Nanobody designs against a DUF5666 domain-containing protein from Myxococcia

The target is a DUF5666 domain-containing protein from Myxococcia, and the sequence may be one domain of it. The binder is a nanobody, a single antibody domain with three variable loops (CDR1 to CDR3). Residues are numbered sequentially along each chain as shown, not by an antibody scheme.

Target sequence: MMRRLLVPLAALALTAACAKGATTAGPAKLRAVDYHPLAIGNQWTYAGRMLGQPVEKTITIQGMKEGFFADDANGLLKVDVEGLRDEKRYLLREPIMVGKTWSAVVSVASTERFEIADVGFTANTPAGSFHDCVLVRATNRADAERSLRSEWTFAPNVGIVRISITAVVNGREIPQGSLLELTSYKLAVPKP

Starting nanobody sequence: EVQLQASGGGLVQAGGSLRLSCAASGRLSDRHVMAWFRQAPGKEREFVTAINWGNGDTSYTDSVKGRFTISRDNAKNTVYLEMNSLKPEDTAVYYCATGEAYLWYEPYTSERYDYWGQGTQVTVSS

Folding the sequences together gives this model.
Amino acid sequence: MMRRLLVPLAALALTAACAKGATTAGPAKLRAVDYHPLAIGNQWTYAGRMLGQPVEKTITIQGMKEGFFADDANGLLKVDVEGLRDEKRYLLREPIMVGKTWSAVVSVASTERFEIADVGFTANTPAGSFHDCVLVRATNRADAERSLRSEWTFAPNVGIVRISITAVVNGREIPQGSLLELTSYKLAVPKP
Amino acid sequence: EVQLQASGGGLVQAGGSLRLSCAASGRLSDRHVMAWFRQAPGKEREFVTAINWGNGDTSYTDSVKGRFTISRDNAKNTVYLEMNSLKPEDTAVYYCATGEAYLWYEPYTSERYDYWGQGTQVTVSS
């Protein structure tokens, strides 16, 4: 029996399931650009629930607009020396370390406050297990008693693998059933 | 700042139709999303449908798919909700709302909508 050939736990065979093909626990210092590959043709599929409603959505980068990569869901993203951003705010900001904070004005009445809450952990999703992830947490206070808490998990060489959104009212989390997880992804092959 | 005026509610029998309107004052950008939410007596406010002001993309909660249609008229700064095949379970106060969305999932959260109109009552009798 060729069971020895089936134990290519080898760091290689595992790659079909996750970014863990690079599961070596080296001390590599990752940058914001490493946490969200941006290229035309890159595609991510998410599934889960938002406000208790089932959601399944595939997001594909289709082009460039004013220096941003433009997806087919009206999103715009780019990476610069400060981090990963959309038109309004940084979603991930350097240096990538626990306790890094930043803010963005969302409207005249509210400000989103961001924090890198965790680094270097493993996230398990339907798309696989992802090592060396980063967790960004944001709070958007709507009024004295209500806020929105958003959490993004970024995986190296993949992008966002989990999105969680919770309302917080009077300090209590209100179960909203708003959790989306990556189910599959495809990164475009670079041109020669 | 945007102000919203919702109208067009009323009493209708099951199987009937209504058209709601939501007129916006102030400028809406390509980043704005216009949405309808509803709240039945004793229930939490829930998402019904949304339309992206810039590209016209729409989304619907499952219970209204195939029965409700959201549309926009950019020249009139107005969105419409065509409600067909109405059921008693559609009875609620309907609210329109707007906010800026920069990421694909943001239209699905009520806390992202900065401006809310007055409600308009829809009552569906059996």

Both the structures and the binding outcomes below are computed from models of the two proteins together; nothing here has been measured.

In the starting design, CDR3 makes most of the contacts. Binder W104 lies against target Y46, V55, K57, I59 and L180. Nearby, binder Y105 hydrogen-bonds to target W152 and packs against W152, I163 and I165, while L103 meets L91 and Y108 meets M50. Charged pairs surround these contacts: binder E106 with target R89, and binder R112 with target E112. At another edge, binder R31 in CDR1 pairs with target E87 and hydrogen-bonds to the backbone of N74. CDR2 adds a hydrogen bond from N52 to N74. Each design below changes the working design, which is the best one so far.

1. Design 1 carries Y105Q, R112S and D114E, all in CDR3. Y105 holds target W152, I163 and I165; R112 forms a salt bridge with target E112, though it also lies near the like-charged R89; D114 only grazes S107. Y105Q, R112S, D114E: probably a much worse binder. The model finds no dependable placement for this variant, so its new contacts cannot be read. A likely contributor is the loss of charge at 112, since serine cannot form the salt bridge, but the three changes are not separated. The working design stays the starting one.

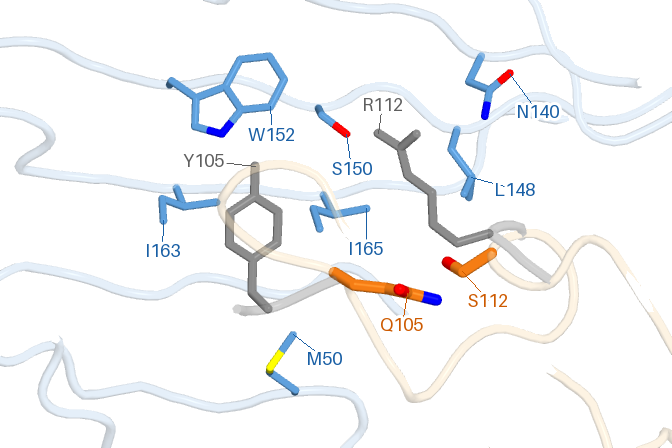
Close-up of Y105Q and R112S near target W152, I163, I165 and L148, with the old side chains gray, the new ones orange and the target's residues blue. These views use one predicted model apiece and draw its polar contacts as dashes; some don't hold up in repeat predictions, and the text doesn't count them.

2. Design 2 carries N55M in CDR2 and Y102D in CDR3. N55 has only slight contact with target N74, whereas Y102 packs against E87 and K88. In the N55M, Y102D variant, recognition of the target is predicted to be much poorer. Again no reliable pose emerges. Aspartate lacks the tyrosine's ring and brings a negative charge close to target E87, which may be part of the problem; N55M could also contribute. The working design is unchanged.

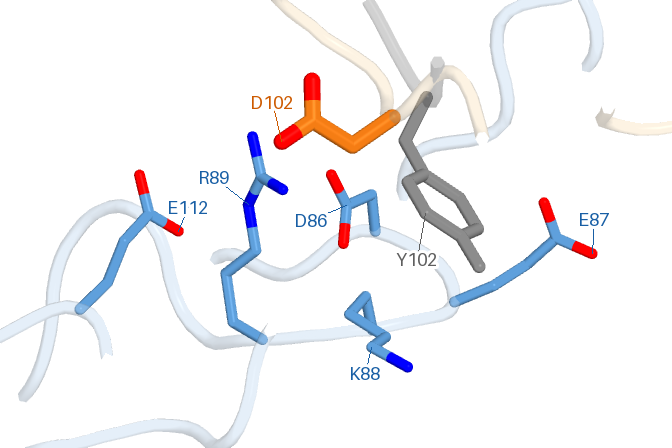
Close-up of Y102D, laid onto the earlier design's pose, with target D86, E87, K88 and R89.

3. Design 3 carries a single change, T109V in CDR3. T109 packs against target I165. The T109V variant is expected to gain affinity for the target. V109 keeps I165 and adds L148, while the neighboring E111 now reaches A142 and R112 hydrogen-bonds to N140. At the other edge, the D30 backbone hydrogen bond to N74 and the packing of R31 on N74 are lost. The likely reason is polarity: valine is close to threonine in size but has no hydroxyl to bury against nonpolar neighbors. T109V is carried forward into the working design.

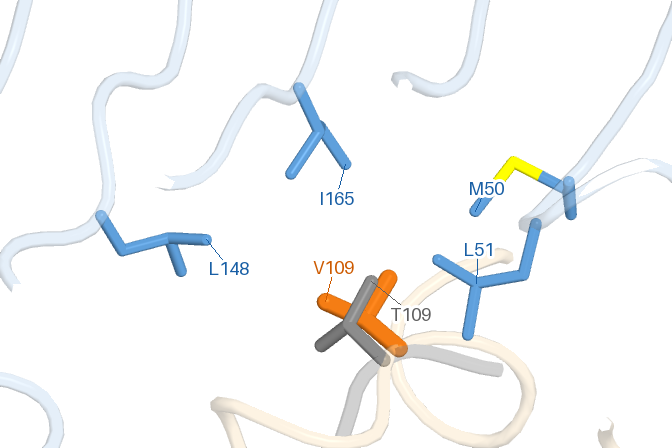
Close-up of T109V with target M50, L51, L148 and I165.

4. Design 4 carries V109Y and R112E. V109 sits against target L148 and I165; R112 pairs with E112, hydrogen-bonds to N140 and packs on L148. V109Y, R112E: probably a much worse binder. The model gives no trustworthy placement. R112E probably hurts, because it swaps an attraction to target E112 for a repulsion, although the part played by V109Y cannot be told apart. The working design keeps V109 and R112.

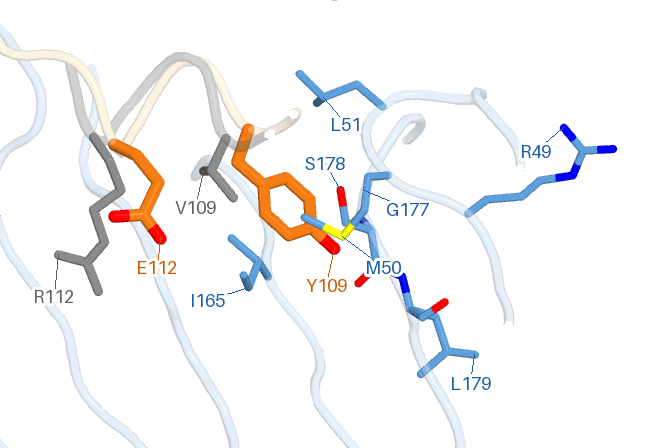
Close-up of V109Y and R112E, laid onto the earlier design's pose, with target M50, L51, I165 and L179.

5. Design 5 carries Y105F, V109Y and E111I. Y105 hydrogen-bonds to target W152 and packs on I163, I165 and L180; V109 packs on L148 and I165; E111 lies along A142 and L148. In the Y105F, V109Y, E111I variant, recognition of the target is predicted to be much poorer. The whole pose moves. F105 packs on W152 and I163 without the hydrogen bond, Y109 turns to L51, A167 and I174, and I111 hardly meets A142. The salt bridge from binder E100 to target K88 also goes. Tyrosine is much larger than valine, so Y109 may be what displaces the loop, but the combination leaves this open. The working design stands.

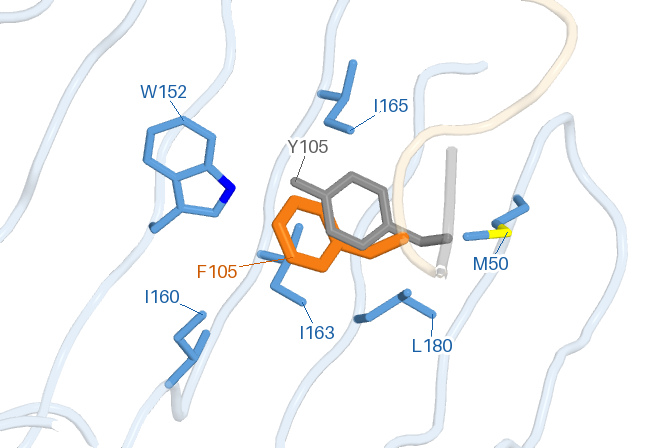
Close-up of Y105F with target W152, I160, I163, I165 and L180.

6. Design 6 carries Y102F and L103G. Y102 packs on target E87 and K88, and L103 on L91. The Y102F, L103G variant is expected to lose much of its affinity for the target. The pose shifts: F102 now lies against D86, K88, R89 and V106, while G103 makes no lasting contact. D30 gains a salt bridge with K65, but E111 leaves A142 and R112 loses its hydrogen bond to N140. Glycine has no side chain with which to cover L91, a probable part of the loss; what Y102F does alone is unknown. The working design is retained.

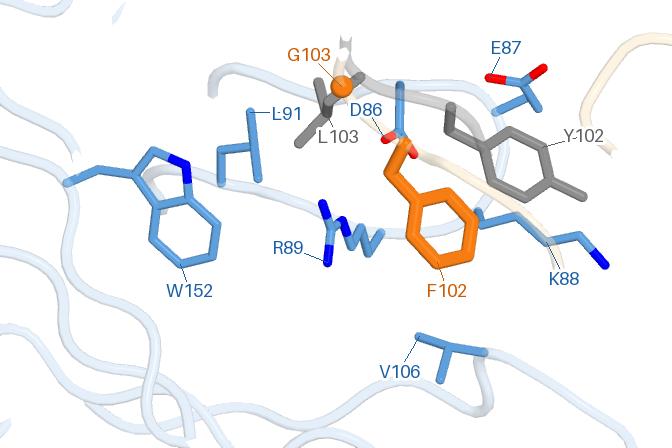
Close-up of Y102F and L103G with target E87, K88, R89, L91 and V106.

7. Design 7 carries D30G in CDR1 with Y102R and Y105L in CDR3. D30 barely meets target N74, Y102 packs on E87 and K88, and Y105 bonds to W152 and packs on I163, I165 and L180. D30G, Y102R, Y105L: probably a much worse binder. No dependable pose is found. Leucine is nonpolar but has neither the ring nor the hydroxyl of tyrosine, so the W152 hydrogen bond cannot survive; this may matter, though three changes are mixed. The working design does not move.

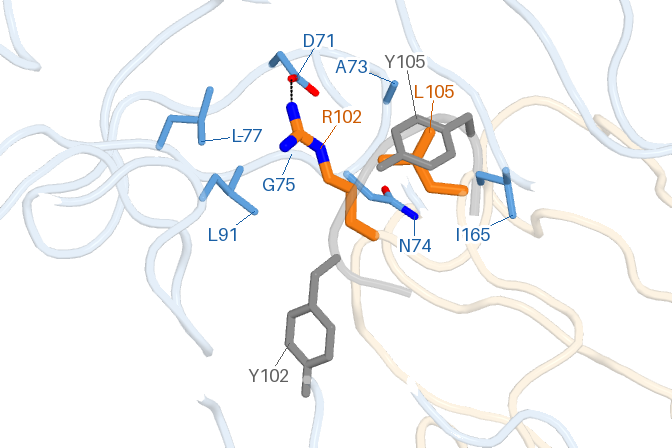
Close-up of Y102R and Y105L with target D71, A73, N74, L91 and I165.

8. Design 8 carries R112G and Y113P. R112 contacts target E112, N140 and L148, whereas Y113 has no lasting contact with the target. In the R112G, Y113P variant, recognition of the target is predicted to be much poorer. The modeled placement is not reliable. Glycine removes every side-chain contact of R112, a plausible cause, but proline stiffens the backbone and could do harm of its own. The working design keeps both original residues.

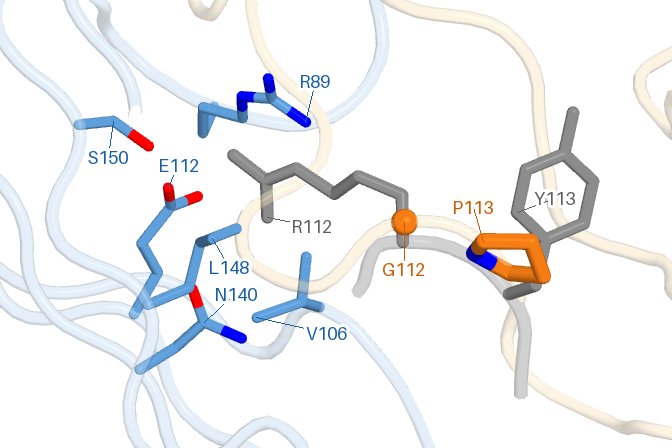
Close-up of R112G and Y113P, laid onto the earlier design's pose, with target R89, E112, N140 and L148.

9. Design 9 carries R31L, V109I and D114Y. R31 forms a salt bridge with target E87 and hydrogen-bonds to the backbone of N74; V109 packs on L148 and I165; D114 only skims S107. The R31L, V109I, D114Y variant is expected to keep roughly the affinity of the working design. L31 gives up the salt bridge and merely brushes S107. I109 keeps its partners and adds M50, and Y114 packs on V106, S107 and A142 and hydrogen-bonds to N140. The new contacts of Y114 may offset those lost at 31. None of the three changes is adopted.

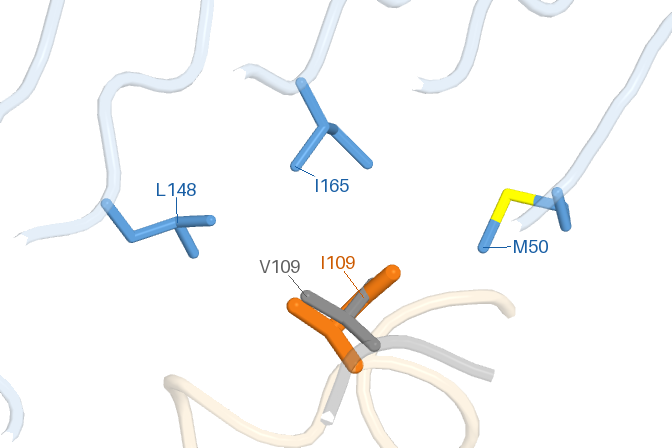
Close-up of V109I with target M50, L148 and I165.

10. Design 10 carries D30E, Y102R and Y108I. D30 hardly touches target N74, Y102 packs on E87 and K88, and Y108 on M50 and V55. D30E, Y102R, Y108I: probably a worse binder. E30 gains a salt bridge with K65, yet neither R102 nor I108 keeps a steady contact. The pose shifts, and L103 leaves L91 while W104 leaves V55. One new ion pair probably does not repay the loss of two aromatic contacts. The working design remains as it was.

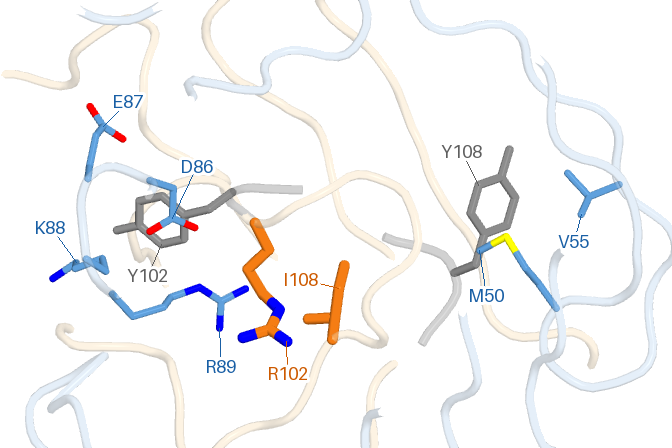
Close-up of Y102R and Y108I with target M50, V55, E87 and K88.

11. Design 11 carries R31Y, L103A and Y105L. R31 pairs with target E87, L103 packs on L91, and Y105 bonds to W152 and packs on I163, I165 and L180. In the R31Y, L103A, Y105L variant, recognition of the target is predicted to be much poorer. No pose can be relied on. Alanine and leucine are both smaller than the residues they replace and would cover less nonpolar surface, which fits the result without assigning blame to any one change. The working design still differs from the start only by T109V.

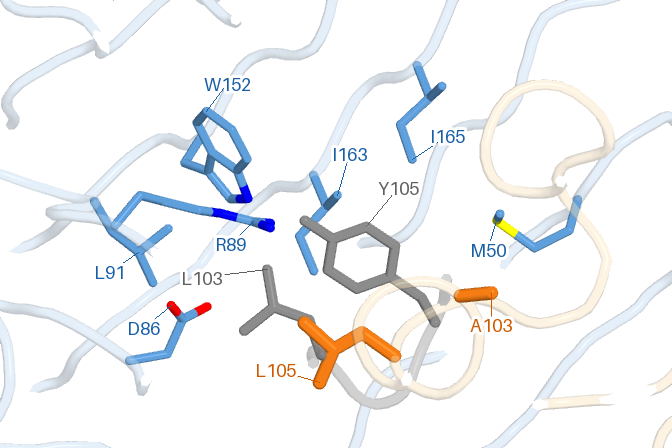
Close-up of Y105L and L103A, laid onto the earlier design's pose, with target L91, W152, I163 and I165.

12. Design 12 carries N52A and D57Y, both in CDR2. In the working design N52 only grazes target N74, and D57 only grazes D72. The N52A, D57Y variant is expected to gain affinity for the target. Y57 packs on D72 and A73 and hydrogen-bonds to target K57, while A52 packs on N74. Binder N55 also packs on N74, and the R112 hydrogen bond to N140 is lost. Tyrosine is larger than aspartate and does not set a negative charge beside target D72, a likely benefit, though the share of N52A is unknown. Both changes join the working design.

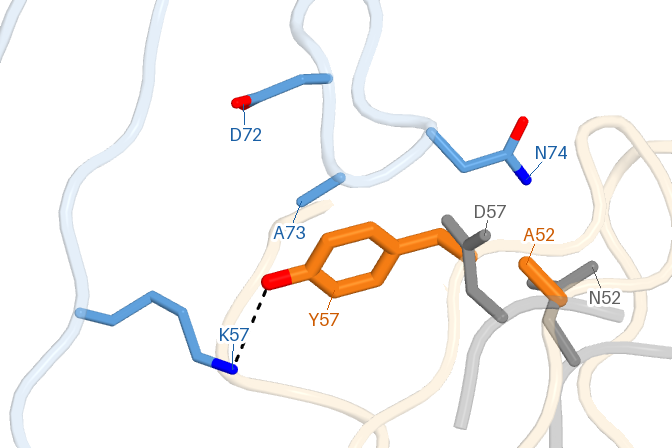
Close-up of D57Y and N52A with target K57, D72, A73 and N74.

13. Design 13 carries S59L in CDR2 with Y105W and P107R in CDR3. S59 scarcely touches target K57, Y105 hydrogen-bonds to W152 and packs on I163 and I165, and P107 has no steady contact. S59L, Y105W, P107R: probably a better binder. L59 packs on K57, W105 trades the W152 hydrogen bond for packing on I160 and I163, and R107 hydrogen-bonds to the backbone of A73. Tryptophan's larger aromatic surface suits the isoleucines and may help, but the gain belongs to the set. All three changes are carried forward.

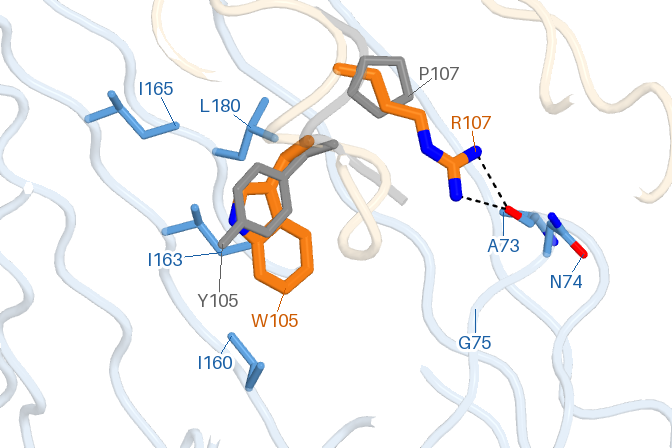
Close-up of Y105W and P107R with target A73, I160, I163 and I165.

14. Design 14 carries only Y108D in CDR3. Y108 packs on target M50 and V55. In the Y108D variant, recognition of the target is predicted to be poorer. D108 lies against M50 and L51 instead, and W104 loses V55 while L59 loses K57. R112 regains its hydrogen bond to N140, evidently not enough to compensate. A small charged side chain is probably a poor match for these nonpolar residues. The working design keeps Y108.

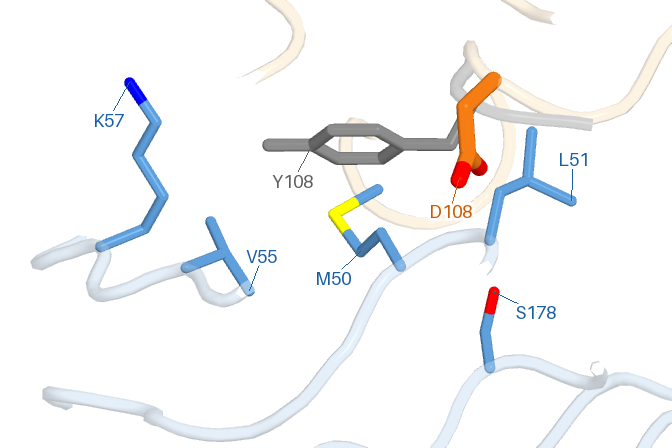
Close-up of Y108D with target M50, L51, V55 and K57.

15. Design 15 carries Y57S and W104A. Y57 packs on target D72 and A73, and W104 on Y46, V55, K57, I59 and L180. The Y57S, W104A variant is expected to lose affinity for the target. S57 only skims D72, A73 and N74, and A104 only skims I59 and A73. Both replacements are far smaller and leave surface uncovered, the probable reason, though their separate costs are not known. The working design keeps both aromatics.

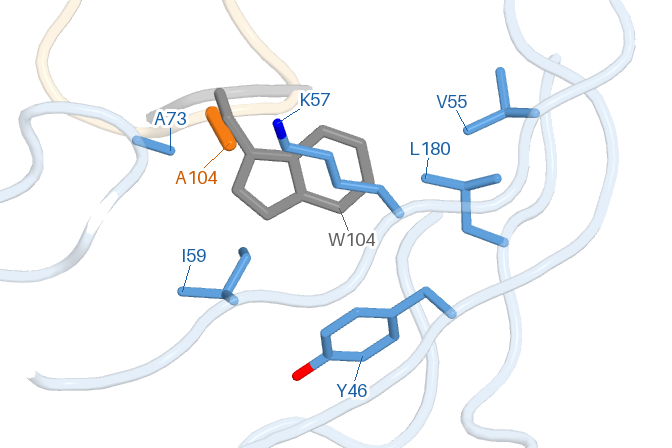
Close-up of W104A with target Y46, V55, K57, I59 and L180.

16. Design 16 carries only G54R in CDR2. G54 barely meets target N74. G54R: probably a worse binder. R54 in fact gains much: a salt bridge with E87, hydrogen bonds to N74 and its backbone, and packing on N74 and L76. It also comes close to the like-charged K65, and R31 loses its hydrogen bond to the N74 side chain and its packing on L76. Competition with R31 for the same patch may explain part of this, but the contacts do not settle it. G54 stays.

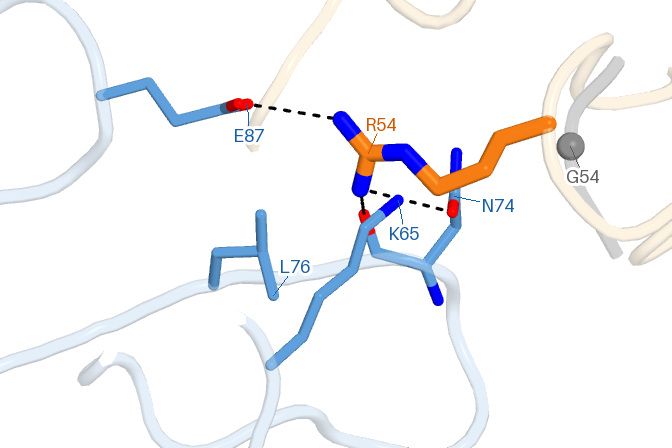
Close-up of G54R with target K65, N74, L76 and E87.

The best design overall is Design 13, which carries T109V, N52A, D57Y, S59L, Y105W and P107R. It is predicted to bind far better than the starting design, with a confidently modeled interface.

Final nanobody sequence: EVQLQASGGGLVQAGGSLRLSCAASGRLSDRHVMAWFRQAPGKEREFVTAIAWGNGYTLYTDSVKGRFTISRDNAKNTVYLEMNSLKPEDTAVYYCATGEAYLWWERYVSERYDYWGQGTQVTVSS

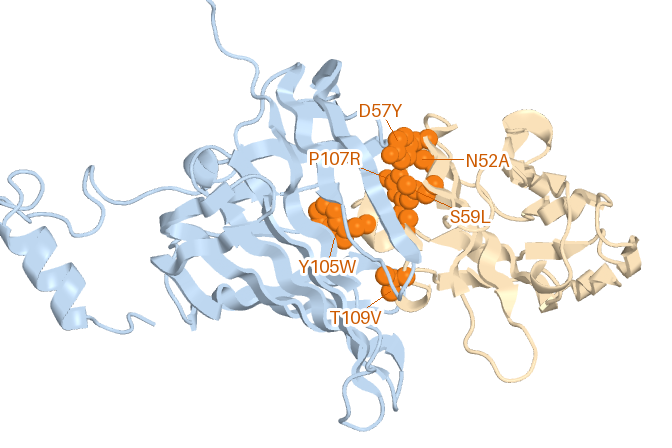
The whole final complex, with the target pale blue, the binder pale orange and the side chains that differ from the start as orange spheres.

What this target wants from a binder, as far as the predictions show, is a CDR3 rich in large nonpolar and aromatic side chains, bordered by well-placed charges. Position 104 favors tryptophan, set against target Y46, V55, K57, I59 and L180. Position 105 favors a large aromatic facing I160 and I163: tryptophan belongs to an improved set, while glutamine, leucine and phenylalanine appear only in poorer ones, always with other changes. Position 109 favors a compact nonpolar residue near L148 and I165. Valine helps on its own, isoleucine is tolerated in a neutral set, and tyrosine appears only in much poorer ones.

Tyrosine is favored at 108, where aspartate alone costs affinity, and leucine at 103 and tyrosine at 102 are best left in place, since every set that changes them does worse. Arginine at 112, opposite target E112, also looks worth keeping; serine, glutamate and glycine all fall in much poorer sets. In CDR2, tyrosine at 57 and alanine at 52 come with a gain, as do leucine at 59 and arginine at 107 in CDR3, but none of these is proven singly. R31 is less clear, because a set that replaces it with leucine holds level.

The predictions advise against shrinking the aromatics, placing acidic residues at 108 or opposite target E112, and counting contacts alone: arginine at 54 gains several and is still predicted to bind less well.